Designing a minibinder against elongation factor P

The target is a segment of elongation factor P from Alphaproteobacteria, a protein that helps ribosomes translate runs of proline. The site is built mostly from strands, with adjoining loops and a short helical stretch, and it mixes nonpolar patches with acidic side chains and exposed backbone.

Target sequence: MKINGNQIKIGNVLEHKGSLFVVTKTQAVKPGKGGAFNQVEMKSIIDNTKLNERFRADEIVERVRIDSESYQFLYSNDSELIFMNSNTYEQISVNQSMLDEKNHS

Starting binder, 75 residues: MSKLEIVRKILEYFSKKADAEIEIGRIEYKDIRGIQILIRLPNEGVFVIDLISGKIFLLEKSDEKIKEEIKKLLQ

This is the structural model for those sequences.
Amino acid sequence: MKINGNQIKIGNVLEHKGSLFVVTKTQAVKPGKGGAFNQVEMKSIIDNTKLNERFRADEIVERVRIDSESYQFLYSNDSELIFMNSNTYEQISVNQSMLDEKNHS
Amino acid sequence: MSKLEIVRKILEYFSKKADAEIEIGRIEYKDIRGIQILIRLPNEGVFVIDLISGKIFLLEKSDEKIKEEIKKLLQ
Repeated sequence: MKINGNQIKIGNVLEHKGSLFVVTKTQAVKPGKGGAFNQVEMKSIIDNTKLNERFRADEIVERVRIDSESYQFLYSNDSELIFMNSNTYEQISVNQSMLDEKNHS
Repeated sequence: MSKLEIVRKILEYFSKKADAEIEIGRIEYKDIRGIQILIRLPNEGVFVIDLISGKIFLLEKSDEKIKEEIKKLLQ
């Protein structure tokens, strides 16, 4: 999905220069000249390489859609992490197979 | 240490901080699938557990003391 440079937030995943990056820092800047921009530090999801970029506040940026919900951590056992949805109170579990990168290939 | 143990230890560490908020999101993009877990602290920034690549990212704006404690916890 498309967002403006000033809408980039920590935790966003961006498609930039043909790669995916996780946003780790942002700093909004309003210089005396040159217009407002967002100074963004982000890391490649592939090799963890750090990239620093400036995005104009009105620049169009491609954000990866992430359907996020708010949870409370309840407890864990040997095989699972148990969470409760903060809005619906429905419980979910996260297990090792859901965390394993190899499931993507 | 397994990814499950790593995430459990991080979550247990932050569960002692009453103001921590957890967001869990699923990512499906091209050939990439994964889970992103964000731990937000109102005054201390955001910690990201990004499991898309099987890596854990710690935020640069977070408390350096917390970063060091997490590094020790995971050793």

Every structure and outcome here is predicted by computer, and none is measured. Each variant is a mutation of the reference, the best design so far, and is compared with it. A mutation is carried forward only when its variant becomes the new reference.

What happens with Y29H, where the binder's first-strand Tyr29 hydrogen-bonds to target Glu15 and lies against Glu15, Leu20 and Val64? By the model, the variant is about as likely to bind as the reference. Histidine keeps the hydrogen bond and the contacts with Leu20 and Val64, so a smaller polar ring seems sufficient.

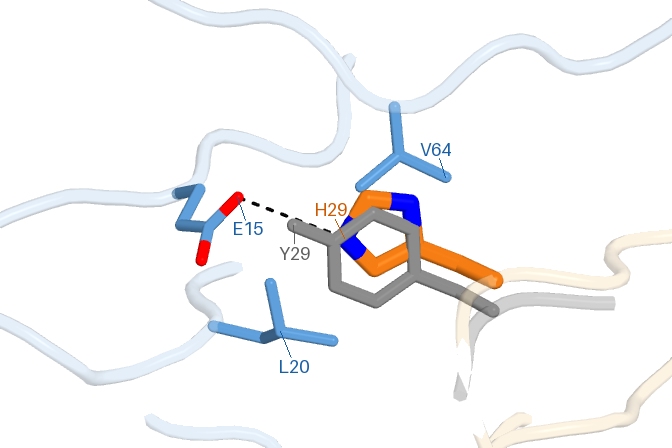
Y29H, with the old side chain gray, the new one orange, and target Glu15, Leu20 and Val64 blue. Throughout, dashed lines are the polar contacts of just the one model drawn; the text counts only contacts that most of the models share.

How does E12K fare, reversing the charge of a helix residue that only grazes target Phe73 and Ser76? The predicted chance of binding hardly moves. Lysine is just as peripheral, which probably explains why the charge matters little.

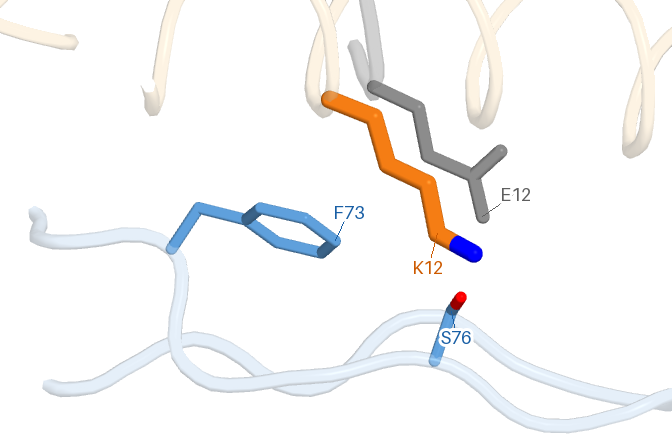
E12K near target Phe73 and Ser76.

What does I32F do in the second strand, where Ile32 rests on target Leu20 and Ile45? The model sees little difference. Phenylalanine meets the same partners, suggesting that this patch accepts either nonpolar shape.

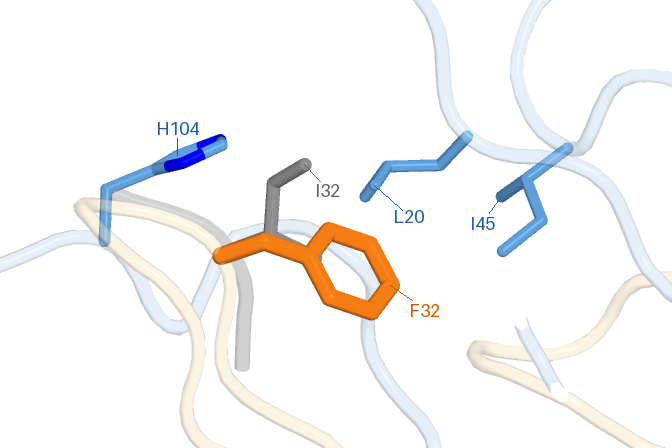
I32F with target Leu20, Ile45 and His104.

What comes of S2E, at a loop serine that just brushes target Gln96? Binding is predicted to be about as likely as before. Glutamate also makes scant contact, apparently leaving its charge without a partner.

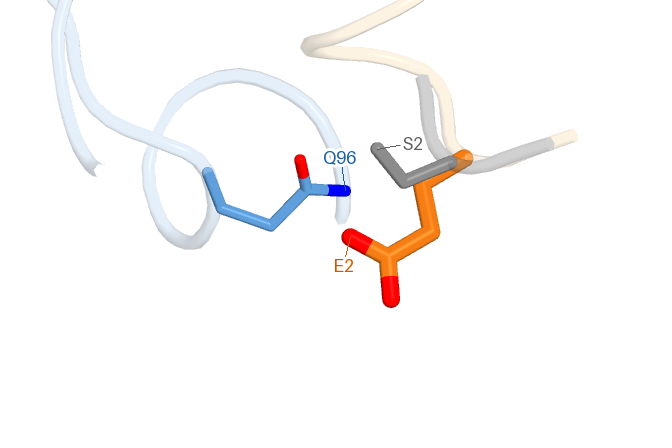
S2E beside target Gln96.

How about I52F, which enlarges a third-strand residue lying against target Ile45? The variant comes out level with the reference in the model. The ring retains Ile45 and also reaches target Val13, but the extra contact brings no evident benefit.

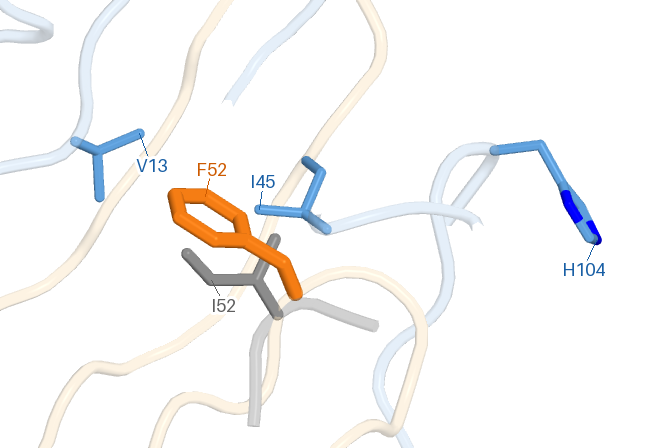
I52F with target Val13, Ile45 and His104.

What follows from K3L, given that Lys3 in the binder's helix touches target Leu99 and forms a salt bridge with Asp100? The computed likelihood of binding stays much the same. Leucine keeps Leu99 and loses the bridge, while binder Val7 also meets Leu99. Either the bridge contributes little or nonpolar contact makes up for it.

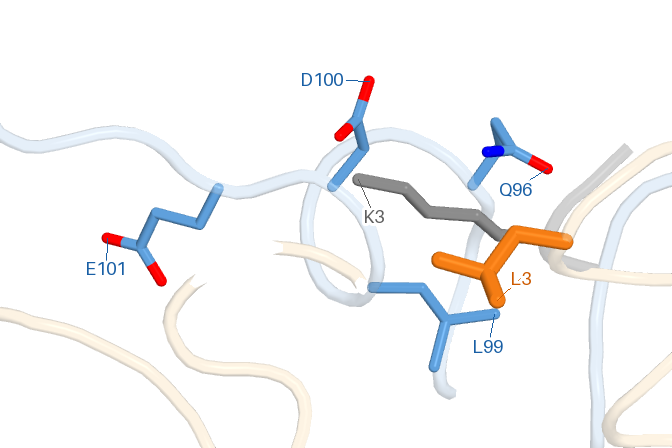
K3L with target Gln96, Leu99, Asp100 and Glu101.

What is the effect of R26Q, at a first-strand arginine that skims target Arg65, Ile66 and Asp67? By the model, there is essentially none. Glutamine stays at the margin too, and the loss of a backbone hydrogen bond between binder Leu4 and target Gln96 carries no clear cost.

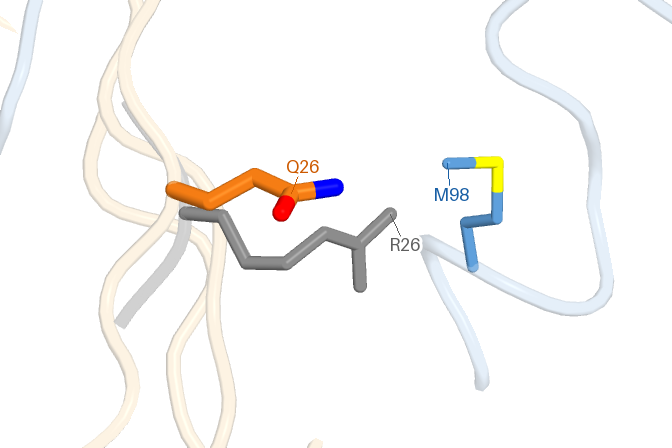
R26Q shown with target Met98.

What happens when G25N adds a side chain at Gly25, which sits lightly by target Ile66, Asp67 and Ser68? The variant is less likely to bind, by the model. Asparagine contacts Ile66 and hydrogen-bonds to Ser68, and nearby binder residues gain bonds, although binder Phe57 leaves target Asn48. These contacts do not explain the decline; perhaps the strand needs a shape that glycine adopts more easily.

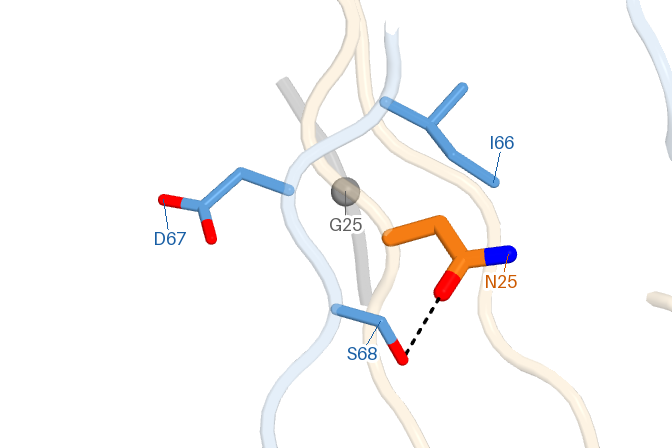
G25N with target Ile66, Asp67 and Ser68.

How does S53Q fare, lengthening a loop serine that scarcely reaches target Glu101? The model finds this variant more likely to bind, and it becomes the reference. Gln53 hydrogen-bonds to target Asn103, plausibly thanks to its longer reach. Binder Gln36 also gains contact with target Ile66, and binder Lys55 bonds to the backbone of target Ile45.

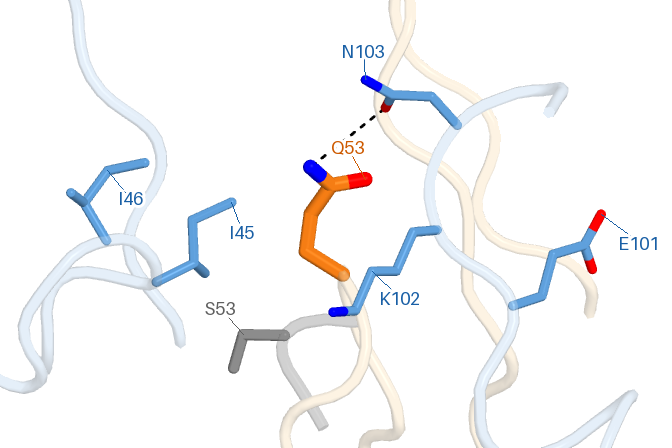
S53Q with target Ile45, Glu101, Lys102 and Asn103.

With S53Q in place, what does Q36E do to the second-strand Gln36, which hydrogen-bonds to the backbone of target Gly11 and touches Ile66? Binding becomes less likely in the prediction. Glutamate keeps Ile66 but loses the bond. A likely reason is that glutamine's amide can donate a hydrogen to a backbone carbonyl, whereas a carboxylate cannot.

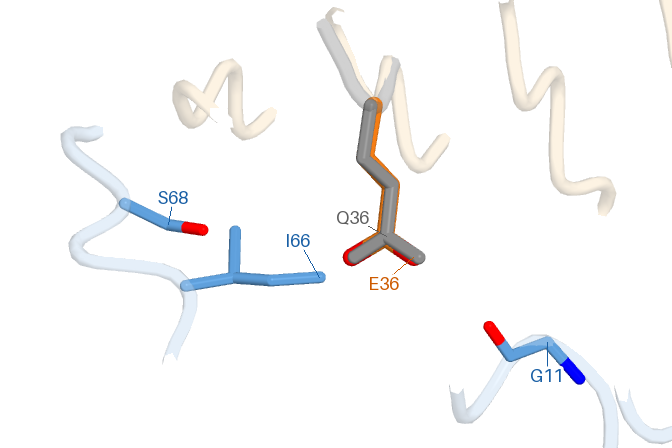
Q36E with target Gly11, Ile66 and Ser68.

What about L4Q, where the helix's Leu4 nestles among target Ser79, Glu80, Leu81 and Leu99 and makes a backbone hydrogen bond to Gln96? By the model, this variant is less likely to bind. Only the Leu99 contact survives, suggesting that a polar amide settles poorly into this partly nonpolar pocket.

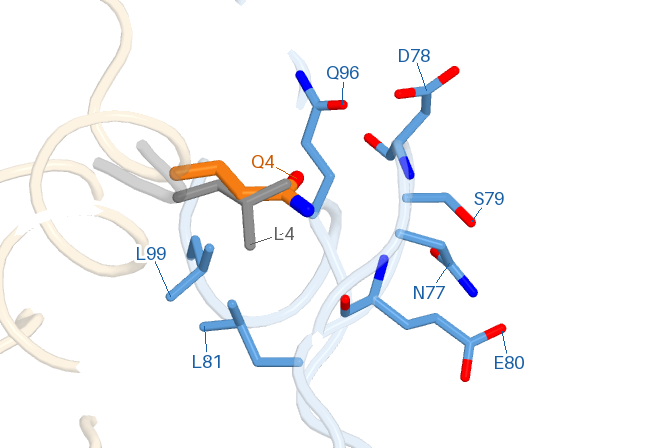
L4Q with target Ser79, Glu80, Leu81, Gln96 and Leu99.

How does R8Y turn out, replacing a helix arginine that lies along target Ser76 and Leu81? The modelled chance of binding falls. Tyrosine keeps both partners and adds target Phe73, but binder Glu12 loses its contact with Phe73 and a hydrogen bond to Ser76. The rigid ring may crowd out its neighbor.

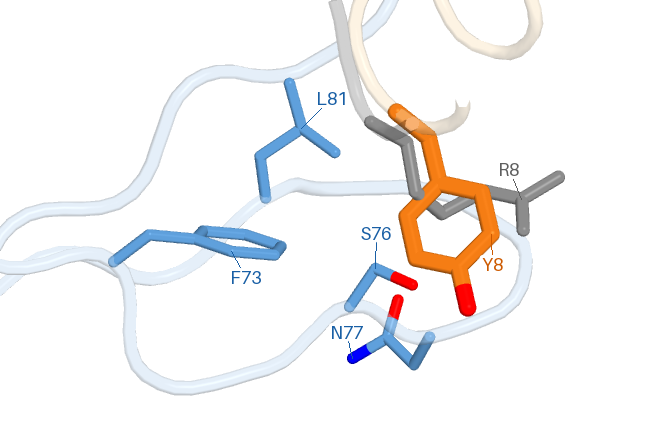
R8Y with target Phe73, Ser76, Asn77 and Leu81.

What results from L11K, at a helix leucine set against target Phe73 and Phe83? The model makes the variant far less likely to bind. Lysine holds only Phe73, and binder Lys3, Ile22 and Gln36 lose contacts as well. Placing a charge among aromatic rings is probably costly enough to unsettle the wider interface.

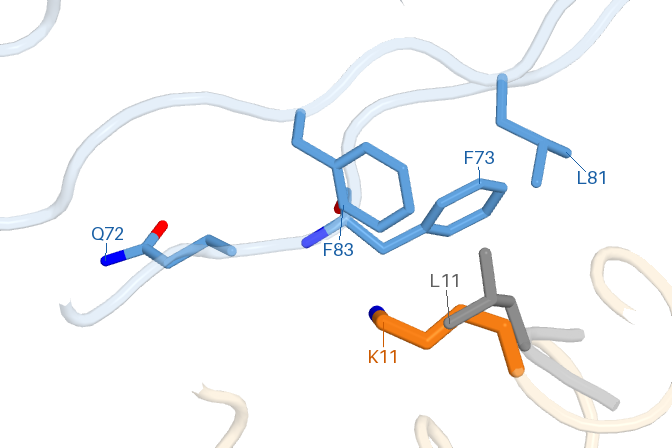
L11K with target Phe73, Leu81 and Phe83.

What does Y29K do, removing the ring that bonds to target Glu15 and leans on Leu20 and Val64? Predicted binding is about as likely as for the reference. Lysine gives up Leu20, keeps Val64 and forms a salt bridge with Glu15. As with histidine, a polar link to Glu15 with some nonpolar contact appears to be enough.

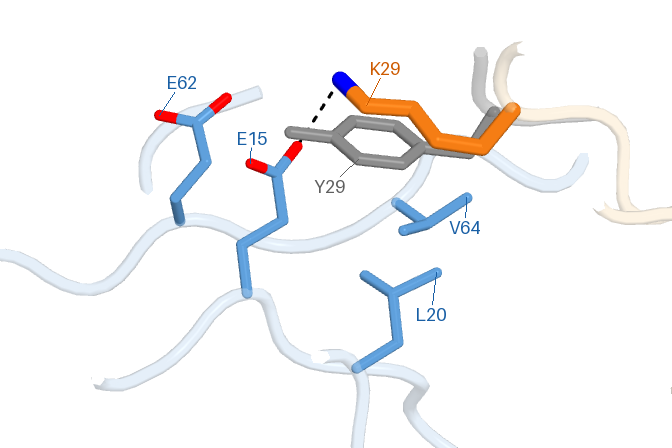
Y29K with target Glu15, Leu20, Glu62 and Val64.

How does F57R fare in the fourth strand, where Phe57 sits on target Val22 and Ile45? This variant is more likely to bind, by the model, so the reference now carries S53Q/F57R. Arginine keeps Val22 and hydrogen-bonds to target Asn48, while binder Arg26, Asp31 and Arg33 gain contacts with target Asp67, Asn103 and Lys102, respectively. A nonpolar stem with a polar tip seems to suit the edge of this patch.

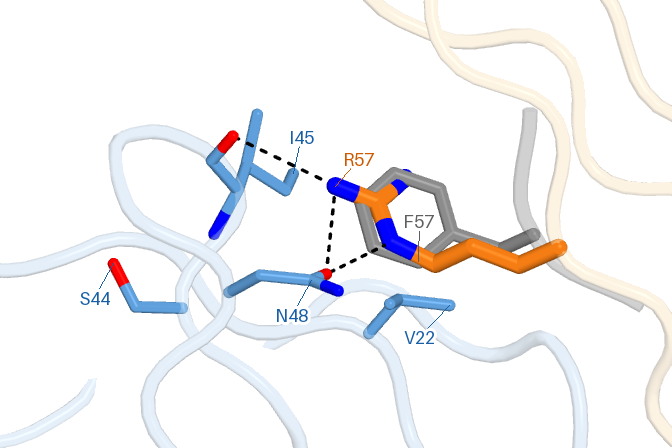
F57R with target Val22, Ser44, Ile45 and Asn48.

What does Q36E do in this reference, where Gln36 touches target Gly11 and bonds to its backbone? Binding is far less likely, according to the model. Glutamate hardly reaches target Gly11 or Ile66, and the backbone bonds from binder Arg26 and Asp31 to the target disappear. Both tests of this mutation point to a need for a hydrogen-bond donor, or at least no negative charge.

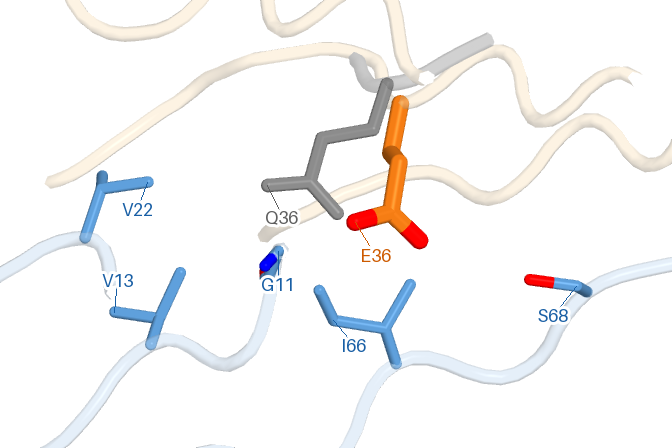
Q36E with target Gly11, Val13, Val22 and Ile66.

What happens with K61L, at a fourth-strand lysine that hydrogen-bonds to the backbone of target Thr26? The computed likelihood of binding drops sharply. Leucine finds no lasting contact, and binder Val48 and Gln53 lose packing against the target. Lysine's amino group may anchor this end of the strand in a way that a hydrocarbon cannot.

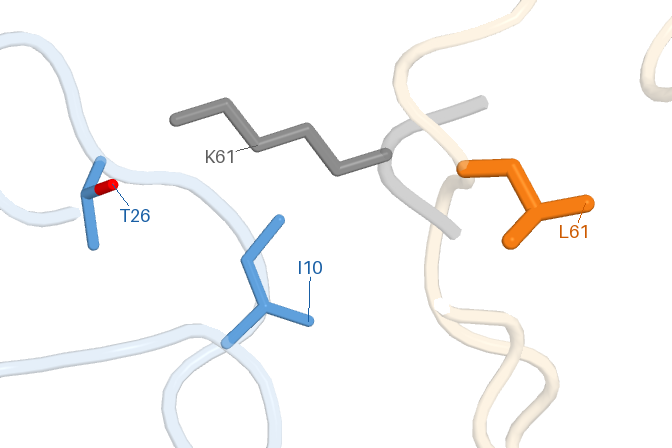
K61L with target Ile10 and Thr26.

How about L4Y, where Leu4 meets target Ser79, Leu81 and Leu99 and bonds through its backbone to Gln96? The model rates the variant about as likely to bind as the reference. Tyrosine keeps the packing, extends it, and hydrogen-bonds to the backbone of target Asn77 and Glu80, while binder Lys3 and Arg26 lose salt bridges. Gains and losses may cancel, and unlike glutamine, the ring seems nonpolar enough to fill the pocket.

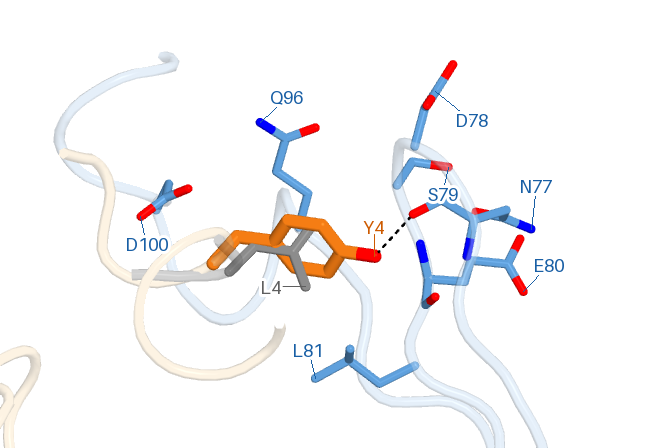
L4Y with target Asn77, Ser79, Glu80, Leu81 and Gln96.

What comes of E23K, a charge reversal at a first-strand residue on the fringe of target Ser68, Glu69 and Ser70? The predicted odds of binding are essentially unchanged. Lysine lies against Glu69 without forming a salt bridge, and binder Arg26 loses its backbone bond to target Asp67. A nearby opposite charge does not appear to be enough for a gain.

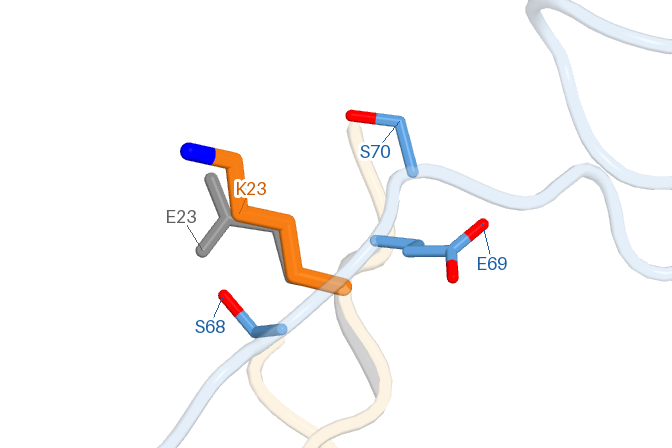
E23K with target Ser68, Glu69 and Ser70.

The best design overall is S53Q/F57R. By the model, it is far more likely to bind than the starting binder, and its interface is predicted with confidence.

Final sequence: MSKLEIVRKILEYFSKKADAEIEIGRIEYKDIRGIQILIRLPNEGVFVIDLIQGKIRLLEKSDEKIKEEIKKLLQ

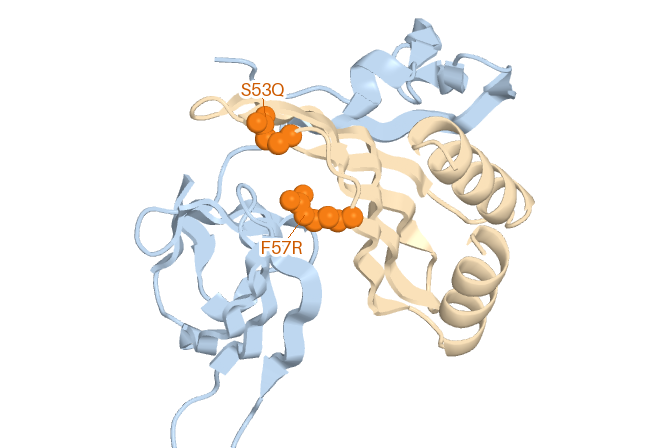
The final complex, with the target pale blue, the binder pale orange and the side chains changed by S53Q/F57R as orange spheres.

What, then, does this target want from a binder? The predictions favor a nonpolar helix face, with binder Leu11 against target Phe73 and Phe83, and leucine or tyrosine at position 4 beside target Leu81 and Leu99. The binder's first strand pairs backbone to backbone with target Asp67, Glu69 and Tyr71. Around this core, the model prefers long side chains that can donate hydrogen bonds: Gln36 to target Gly11, Gln53 to target Asn103, Arg57 to target Asn48 and Lys61 to target Thr26. Binder position 29 can engage target Glu15 with tyrosine, histidine or lysine, and positions 32 and 52 accept isoleucine or phenylalanine.

The predictions disfavor lysine at binder position 11, glutamate at 36 and leucine at 61 most strongly, followed by glutamine at 4, tyrosine at 8 and asparagine in place of Gly25. They give no clear reward for changing charges at the rim, or for added contacts alone.